Target, Immunity protein 63 domain-containing protein from Clostridia: MISFKQNEYNKILNEINKKLSTCGYTIDDLFFHHLHFDIKFTDPFGVYIAIEKQSYIVYYLNIHGVENKETFSTREELIFQIIWDGVVNYTLQTYKNNYRKAALDLLRKIDINYYNRIVSRKSLSL

Starting antibody Fv (chains numbered sequentially; H: and L: mark heavy and light residues, and target residues have no prefix): VH: QVQLVQSGAEVAKPGTSVKLSCKASGYTFTDYFIQWVKQRPGQGLEWIGTILPQTGYRGYAQKFQGKATLTADKSSKTVYMHLSSLASEDSAVYYCARSGLLEDDSFDYWGQGTSVTVSS VL: DIVMTQSHLSMSTSLGDPVSITCKASQDISDELAWYQQKPGQSPRRLIYSASNRAIGVPDRFTGSGAGTDFTFTISSVQAEDLAVYYCQQYNDLLTTFGGGTKLEIK

Predicted structure:
């Protein structure tokens, strides 16, 4: 019997990898195997997706423990943030002097609506 | 309006540590790098390192690896720089500055600077 | 690391005269170069980015040019408030570096 949390983790992982499959990536590719589920904080460089009560939470670790925590009310918003985090993380480490263009190009191939959201944020931050 | 407000002056003894802060406002904190720059009295600008609050990405100049540690608190929109094992050469003004993830990587806004004095 | 060299540590000029400050990169950095002004007792201020783009609010007398390894910053008509140290910076690499600075003295 799969628990409610494990069923939700499976849904999150499956939806992310479905979106990434159009580009031949998995979420592990984007995070260099540092993305995890649940709260067993064994990776000091880890990003952990957890479900607590009725909220989706992302924990960002460093060697001293939880550095940051971010809460999302919906699975859709969590997935958007995780994909964008992964794209940025991957391209910063892969494309030194072209990472910005590479990040936007990759996001557009993954999900045009995500790309449009990021581009419109750039306009608004002016 | 974009602002970076830095913590107040520090006076510290050799061998101790100090934690400097840089509080951001007026923009989406997680969409920009925060850069740190050292300037000794009468000297030029020396890049220390960068942090991207969105992902926790950190990069340091080789000279500052082990000396400086950058962290970010997304909820307070604040970046911290920890300087360890302070020595006289660490006496300087330390600036934070912003650069764009989605834009040009130059430093478009600067904090007012924090003076650190390491007294012998 | 990419070394940025400003060949003149200081320059002296008269009000109203043009001045040019040079910056040389140890390798090709395309146009990924910025110029900063630091007045006495103040934080640095970005004047130019992408080698030739003026930042918002920067007067027309400040211009930048160059690409590759050789870059020039020009003040077309020096004014009293231009007393400052001018720094170039490459950001072609995430490991960014500054030039040593050029102090502009007026008179």
């Amino acid at each position: 019997m799969i628990s409610f949390k494990q069923n939700e983790y499976n849904k999150i992982l499956n939806e992310i990898n479905k979106k990434l499959s159009t580009c031949g990536y998995t979420i592990d590719d984007l995070f260099f195997h540092h993305l995890h589920f649940d709260i067993k904080f064994t990776d000091p460089f880890g990003v952990y997706i957890a479900i607590e009560k009725q909220s989706y939470i992302v924990y960002y670790l460093n060697i001293h423990g939880v550095e940051n925590k971010e809460t999302f009310s919906t699975r859709e918003e969590l997935i958007f943030q995780i994909i964008w985090d992964g794209v940025v993380n991957y391209t910063l480490q892969t494309y030194k002097n072209n990472y910005r263009k590479a990040a936007l190009d990759l996001l557009r191939k993954i999900d045009i609506n995500y790309y449009n959201r990021i581009v419109s944020r750039k306009s608004l931050s002016l | 309006q974009v602002q970076l407000v830095q913590s107040g002056a520090e006076v510290a003894k050799p061998g101790t540590s100090v934690k400097l802060s840089c509080k951001a406002s007026g923009y989406t904190f997680t969409d920009y790098f925060i850069q740190w720059v050292k300037q000794r009295p009468g000297q030029g600008l020396e890049w220390i390192g960068t942090i991207l609050p969105q992902t926790g990405y950190r990069g340091y100049a080789q000279k500052f690896q082990g000396k400086a540690t950058l962290t970010a608190d997304k909820s307070s929109k604040t970046v911290y720089m920890h300087l360890s094992s302070l020595a006289s050469e660490d006496s300087a003004v330390y600036y934070c500055a912003r650069s764009g993830l989605l834009e040009d990587d130059s430093f478009d806004y600067w904090g007012q600077g924090t003076s650190v004095t390491v007294s012998s | 690391d990419i070394v940025m060299t400003q060949s003149h540590l200081s320059m002296s000029t008269s009000l109203g005269d043009p001045v040019s400050i040079t910056c040389k990169a140890s390798q090709d950095i395309s146009d990924e170069l910025a110029w900063y002004q630091q007045k006495p007792g103040q934080s640095p201020r970005r004047l130019i980015y992408s080698a030739s783009n003026r930042a918002i609010g920067v007067p027309d007398r400040f211009t930048g040019s160059g690409a590759g390894t050789d870059f020039t910053f020009t003040i077309s008509s020096v004014q009293a408030e231009d007393l400052a140290v001018y720094y170039c910076q490459q950001y072609n690499d995430l490991l960014t570096t500054f030039g040593g600075g050029t102090k502009l003295e007026i008179k």

All structures and outcomes here are computed predictions, not measurements, and real binding may differ.

## Trial 1

Does H:Y57T reduce binding to the target?

Result: Yes, predicted binding falls sharply from the starting design, our first reference. In CDR-H2, H:Tyr57 rests against the helical Leu92. Threonine may be too short to replace that ring, but the variant cannot be placed reliably.

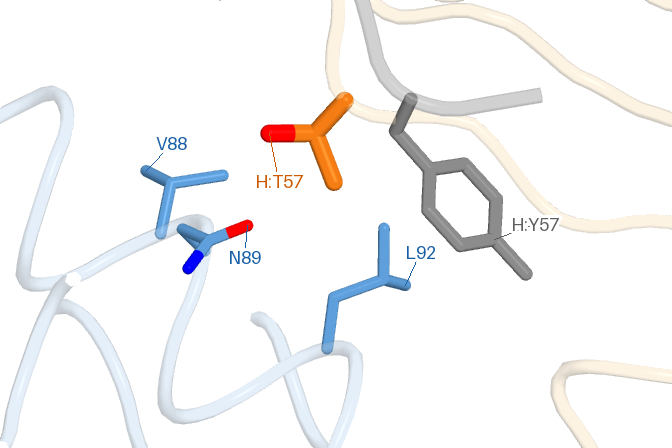
H:Y57T near Val88, Asn89 and Leu92, with the old side chain gray, the new one orange and target residues blue. Each close-up shows one of several predicted models, with close polar atoms joined by dashes; only those that persist from model to model count as bonds in the text.

## Trial 2

Does H:Y57D reduce the binder's affinity for the target?

Result: Yes, modelled affinity drops steeply, again without a trustworthy pose. Aspartate is short and charged, a poor partner for leucine. Both replacements suggest that Leu92 needs a large hydrophobic surface against it.

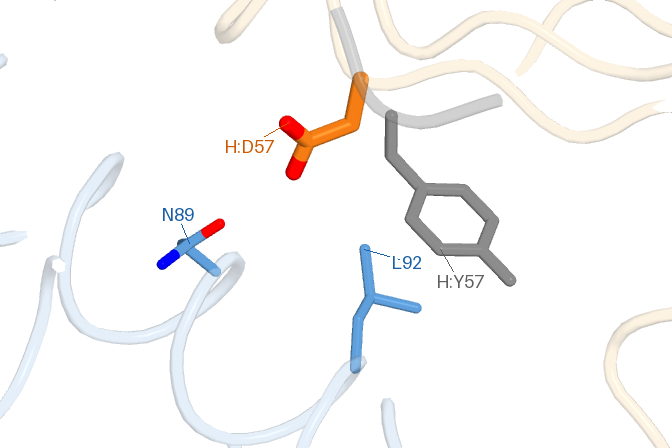
H:Y57D near Asn89 and Leu92.

## Trial 3

Do H:T28N and H:L52F render the binder less effective?

Result: Yes, it is predicted to be far less effective. Originally, H:Thr28 only grazes Arg121, and H:Leu52 grazes Val88 and Leu92. Phenylalanine might crowd that helix, but the uncertain pose leaves the cause open.

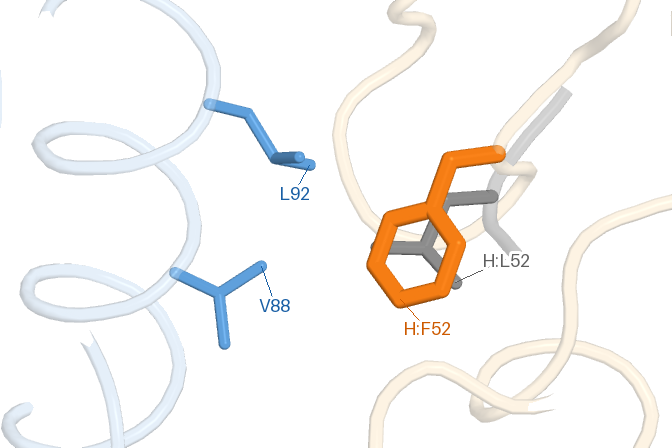
H:L52F near Val88 and Leu92.

## Trial 4

Is the H:G56M variant a poorer binder than the reference?

Result: No, it is predicted to be better and becomes the reference. H:Gly56 has no persistent contact, whereas methionine's flexible side chain reaches Tyr60 and Glu67 on the target's strands. H:Tyr57 also gains Gln93. The added surface apparently outweighs losing the H:Gln54 hydrogen bond to Trp84 and the H:Leu101 contact with Tyr99.

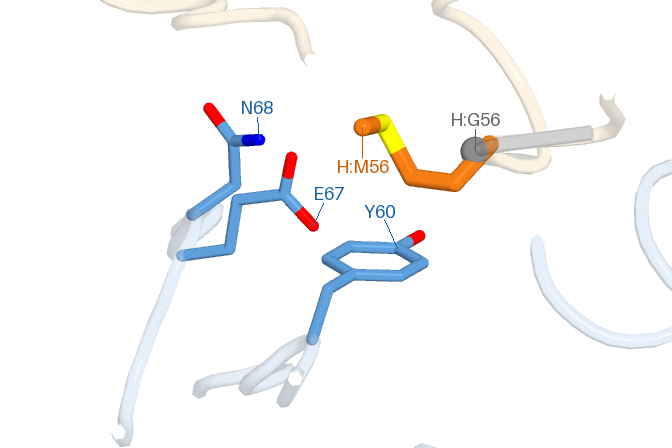
H:G56M near Tyr60, Glu67 and Asn68.

## Trial 5

Do H:Q54H and H:T55Y leave the target bound more firmly than the reference does?

Result: No, much less firmly in the prediction. Histidine keeps glutamine's hydrogen bond to Asp85 and adds others to Tyr60 and Gln81. Tyrosine retains threonine's contacts with Asp85 and Val88 and bonds to Trp84. However, H:Met56 loses Tyr60 and Glu67, and H:Tyr57 loses Gln93, so the two rings may displace their neighbors.

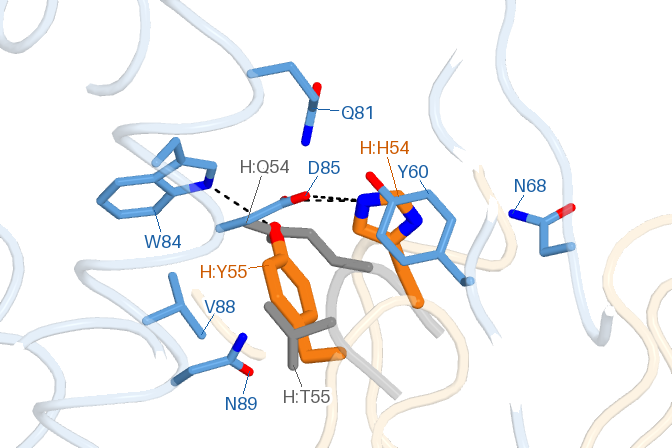
H:Q54H and H:T55Y near Tyr60, Gln81, Trp84, Asp85 and Val88.

## Trial 6

Is binding diminished in the variant with H:D31Y and H:E103G?

Result: Yes, computed binding is diminished. In CDR-H1, tyrosine trades the salt bridge with Arg121 for a hydrogen bond and packing. In CDR-H3, glycine gives up H:Glu103's hydrogen bonds to Arg100 and Ser125, and H:Gly100 also releases Arg100. New contacts, including a salt bridge from L:Glu32 to Arg100, seem not to compensate. Either replacement could be responsible.

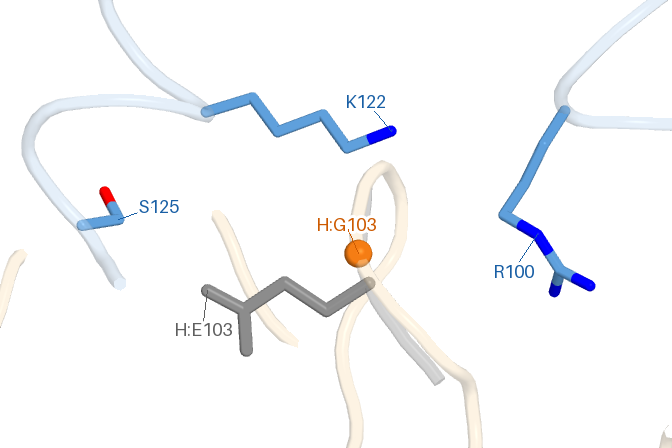
H:E103G near Arg100, Lys122 and Ser125.

## Trial 7

Does H:T55M reduce binding to the target?

Result: Yes, it reduces predicted binding. Threonine sits against Asp85 and Val88, while methionine leaves both and merely brushes Tyr60. H:Leu101 regains Tyr99, but H:Tyr57 loses Gln93. A long side chain probably fits poorly here.

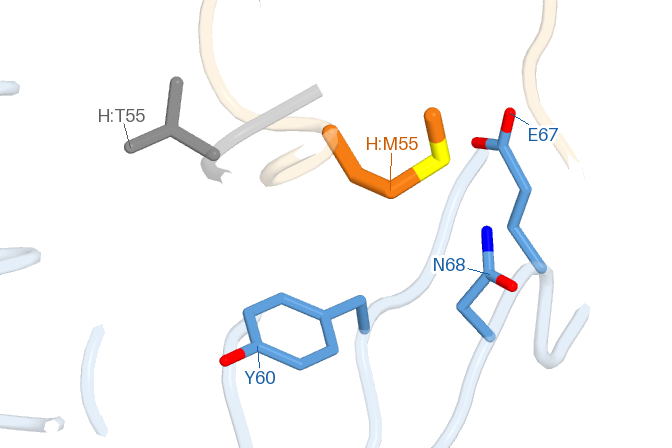
H:T55M near Tyr60, Glu67 and Asn68, with the old binder laid onto the new pose.

## Trial 8

Do H:L101V and H:E103R reduce the binder's affinity?

Result: Yes, affinity is expected to decrease. The shorter valine loses Val88, and its backbone bonds to Tyr99 instead of Arg100. Arginine keeps position 103's backbone bond to Arg100 but exchanges Ser125 for Leu124. H:Gly100 loses Arg100 and H:Leu102 loses Ile118, suggesting that CDR-H3 sits less well despite new CDR-H1 contacts with Ser123.

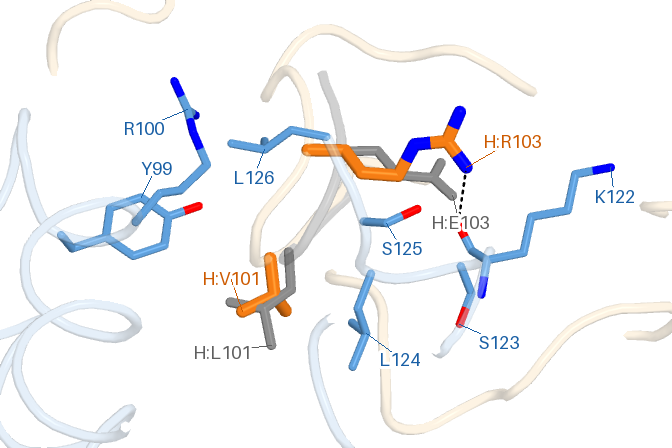
H:L101V and H:E103R near Tyr99, Arg100, Leu124 and Ser125.

## Trial 9

Does L:L94K render the binder less effective?

Result: No, it is modelled as more effective and becomes the reference. In CDR-L3, leucine lies against Leu92 and Tyr99. Lysine instead hydrogen-bonds to the backbone of Leu92 and Tyr95, while its own backbone bonds to that of Lys96. Its amine plausibly suits carbonyls exposed where the helix gives way to a loop.

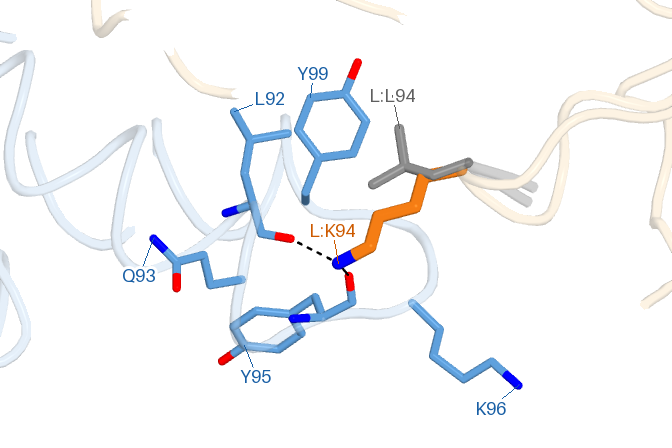
L:L94K near Leu92, Tyr95, Lys96 and Tyr99.

## Trial 10

Is the H:R58K variant a poorer binder than the reference?

Result: No, it is predicted to be about equivalent, and the reference stays. Lysine preserves arginine's salt bridge with Glu67, so either positive side chain seems adequate. Added contacts from H:Met56 to Asn68 and H:Ala72 to Glu67 bring no clear benefit.

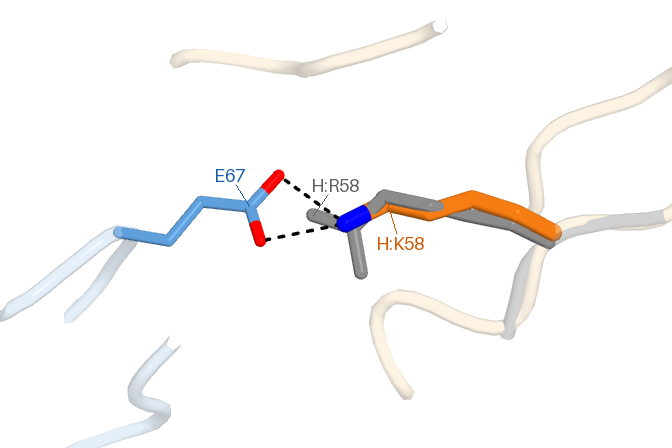
H:R58K beside Glu67.

## Trial 11

Do H:L52I and H:D105L leave the target bound more firmly?

Result: No, the model has it bound far less firmly. Isoleucine loses H:Leu52's faint contacts with Val88 and Leu92. Leucine at 105 still touches Tyr99 but cannot make aspartate's hydrogen bond to it or salt bridge with Arg100. The backbones of H:Gly100 and H:Leu101 also release Arg100. Although L:Glu32 picks up that arginine, the disrupted network is a likely cause; neither replacement is tested alone.

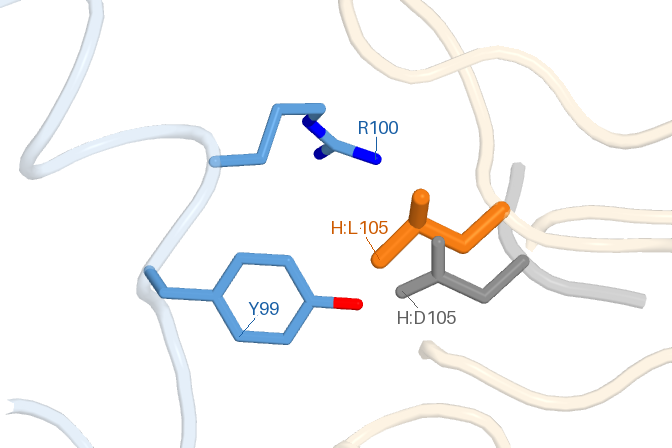
H:D105L near Tyr99 and Arg100.

## Trial 12

Is binding diminished in the H:F33Y variant?

Result: Yes, predicted binding is greatly diminished. H:Phe33 in CDR-H1 nestles against Leu92 and Tyr99, whereas tyrosine only skims them. H:Asp105 also stops packing against Tyr99. This hydrophobic spot may have no room for a hydroxyl, and a new salt bridge from H:Glu103 to Lys122 does not offset the loss.

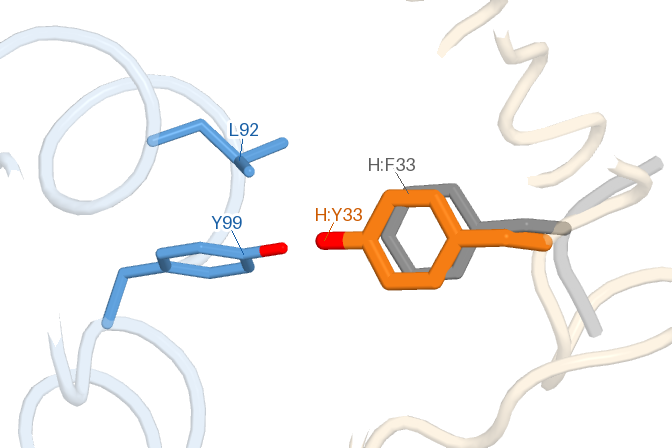
H:F33Y near Leu92 and Tyr99.

## Trial 13

Do L:D93E and L:L95P reduce binding to the target?

Result: No, they increase predicted binding, and both enter the reference. Glutamate stays against Lys96 but swaps aspartate's salt bridge there for a hydrogen bond to Asn97. Neither leucine nor proline at 95 holds a target contact, though proline may stiffen CDR-L3. H:Ala72 gains a backbone bond to Glu67. The credit cannot be assigned to either replacement.

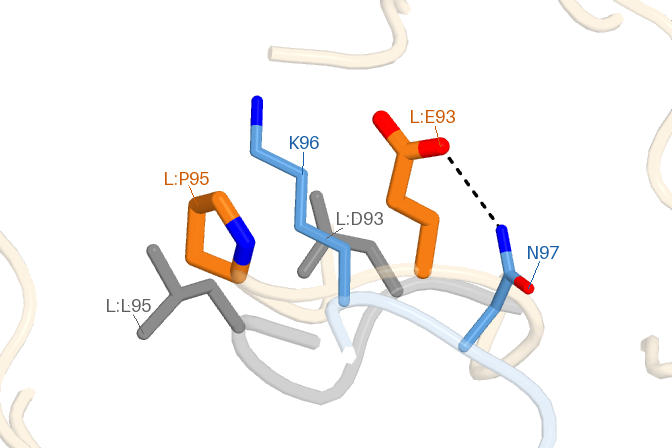
L:D93E and L:L95P near Lys96 and Asn97.

## Trial 14

Does L:N92G reduce the binder's affinity?

Result: No, computed affinity seems steady, and the reference is unchanged. Asparagine only grazes Lys96, Asn97 and Asn98, and glycine still grazes the first two. This side chain apparently contributes little.

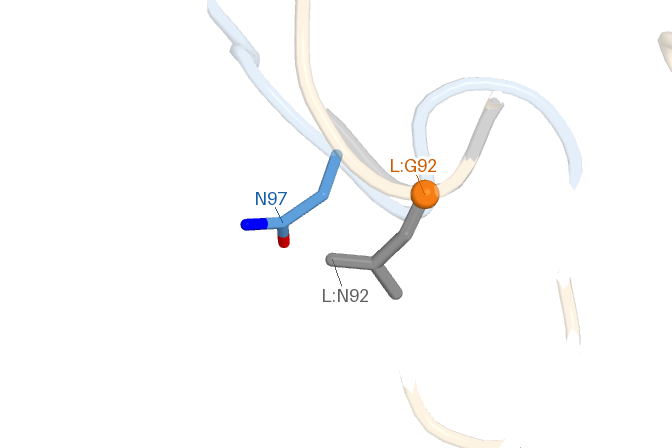
L:N92G near Asn97.

## Trial 15

Do H:L102R and L:K94R render the binder less effective?

Result: Yes, it is expected to be far less effective. H:Leu102 fits against the hydrophobic Trp84 and Ile118. Arginine abandons that packing, bonds to the backbone of Ile118 and Arg121, and brings its positive charge close to Arg121's. L:Arg94 keeps lysine's hydrogen bonds, so the heavy-chain replacement is the likelier cause, though it is not isolated.

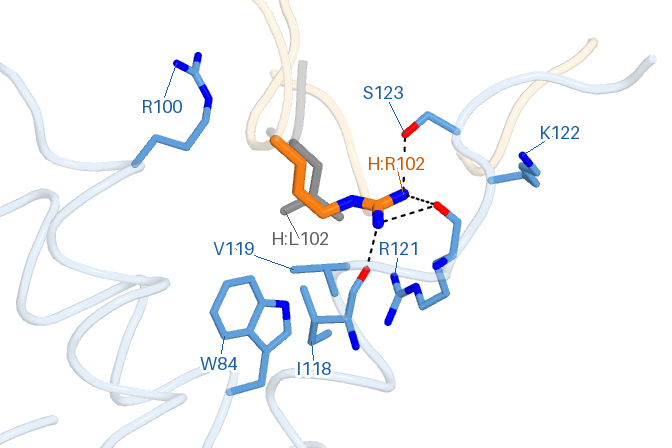
H:L102R near Trp84, Ile118 and Arg121.

## Trial 16

Is the H:T55G variant a poorer binder than the reference?

Result: No, it is predicted to be better and is kept. Glycine gives up threonine's packing against Asp85 and Val88, but H:Gln54 gains hydrogen bonds to Tyr60 and Glu70 and contact with Gln81. H:Met56 leaves Tyr60 and Glu67 and now lies against Phe31, His34, Val47 and Asn89, while H:Leu101 loses Val88. Glycine probably lets CDR-H2 settle differently, consistent with the poorer showing of methionine and tyrosine here.

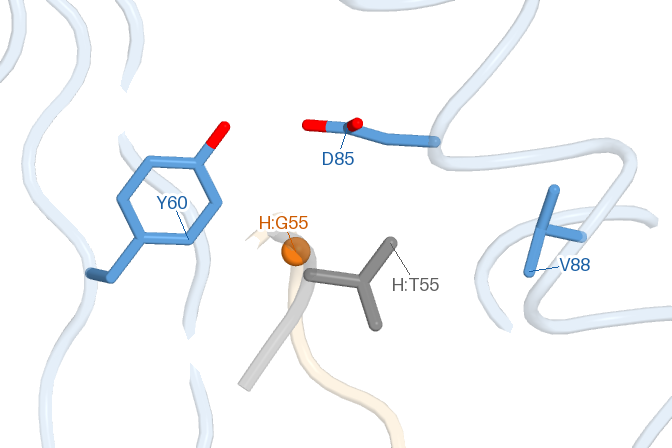
H:T55G near Tyr60, Asp85 and Val88.

## What does this target want from a binder?

The best design carries H:T55G, H:G56M, L:D93E, L:L94K and L:L95P, and is predicted to bind far better than the start: VH: QVQLVQSGAEVAKPGTSVKLSCKASGYTFTDYFIQWVKQRPGQGLEWIGTILPQGMYRGYAQKFQGKATLTADKSSKTVYMHLSSLASEDSAVYYCARSGLLEDDSFDYWGQGTSVTVSS VL: DIVMTQSHLSMSTSLGDPVSITCKASQDISDELAWYQQKPGQSPRRLIYSASNRAIGVPDRFTGSGAGTDFTFTISSVQAEDLAVYYCQQYNEKPTTFGGGTKLEIK

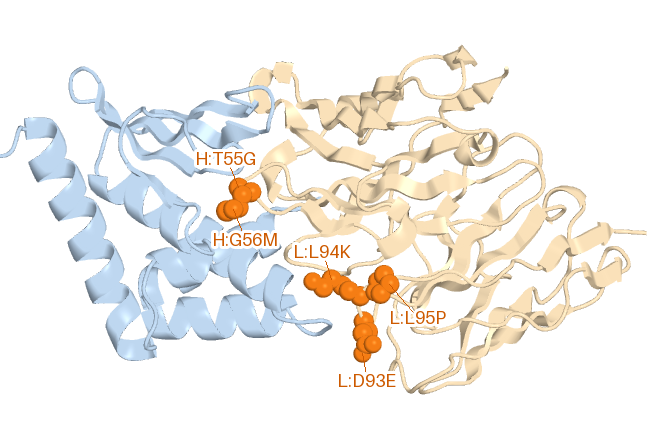
The final complex, with the target pale blue, the binder pale orange and side chains that differ from the start as orange spheres.

The predictions favor hydrophobic cover for the target's helices: H:Phe33 against Leu92 and Tyr99, H:Tyr57 against Leu92 and Gln93, and H:Leu101 and H:Leu102 around Trp84. In CDR-H2, they favor glycine at 55 between a hydrogen-bonding H:Gln54 and a long, nonpolar H:Met56.

Polar contacts surround this core. H:Asp31 pairs with Arg121, and H:Asp105 joins the CDR-H3 backbone in holding Arg100. Arginine or lysine at H:58 meets Glu67, while the framework residue H:Lys74 meets Glu70. L:Lys94 bonds to the backbone at Leu92, Tyr95 and Lys96, with L:Glu93 and L:Pro95 favored as a pair.

The predictions argue against short polar residues at H:57, a hydroxyl on the H:33 ring and bulk at H:55. Less certainly, since these come from paired replacements, they disfavor positive charge at H:102 and removing the acids at H:31, H:103 or H:105.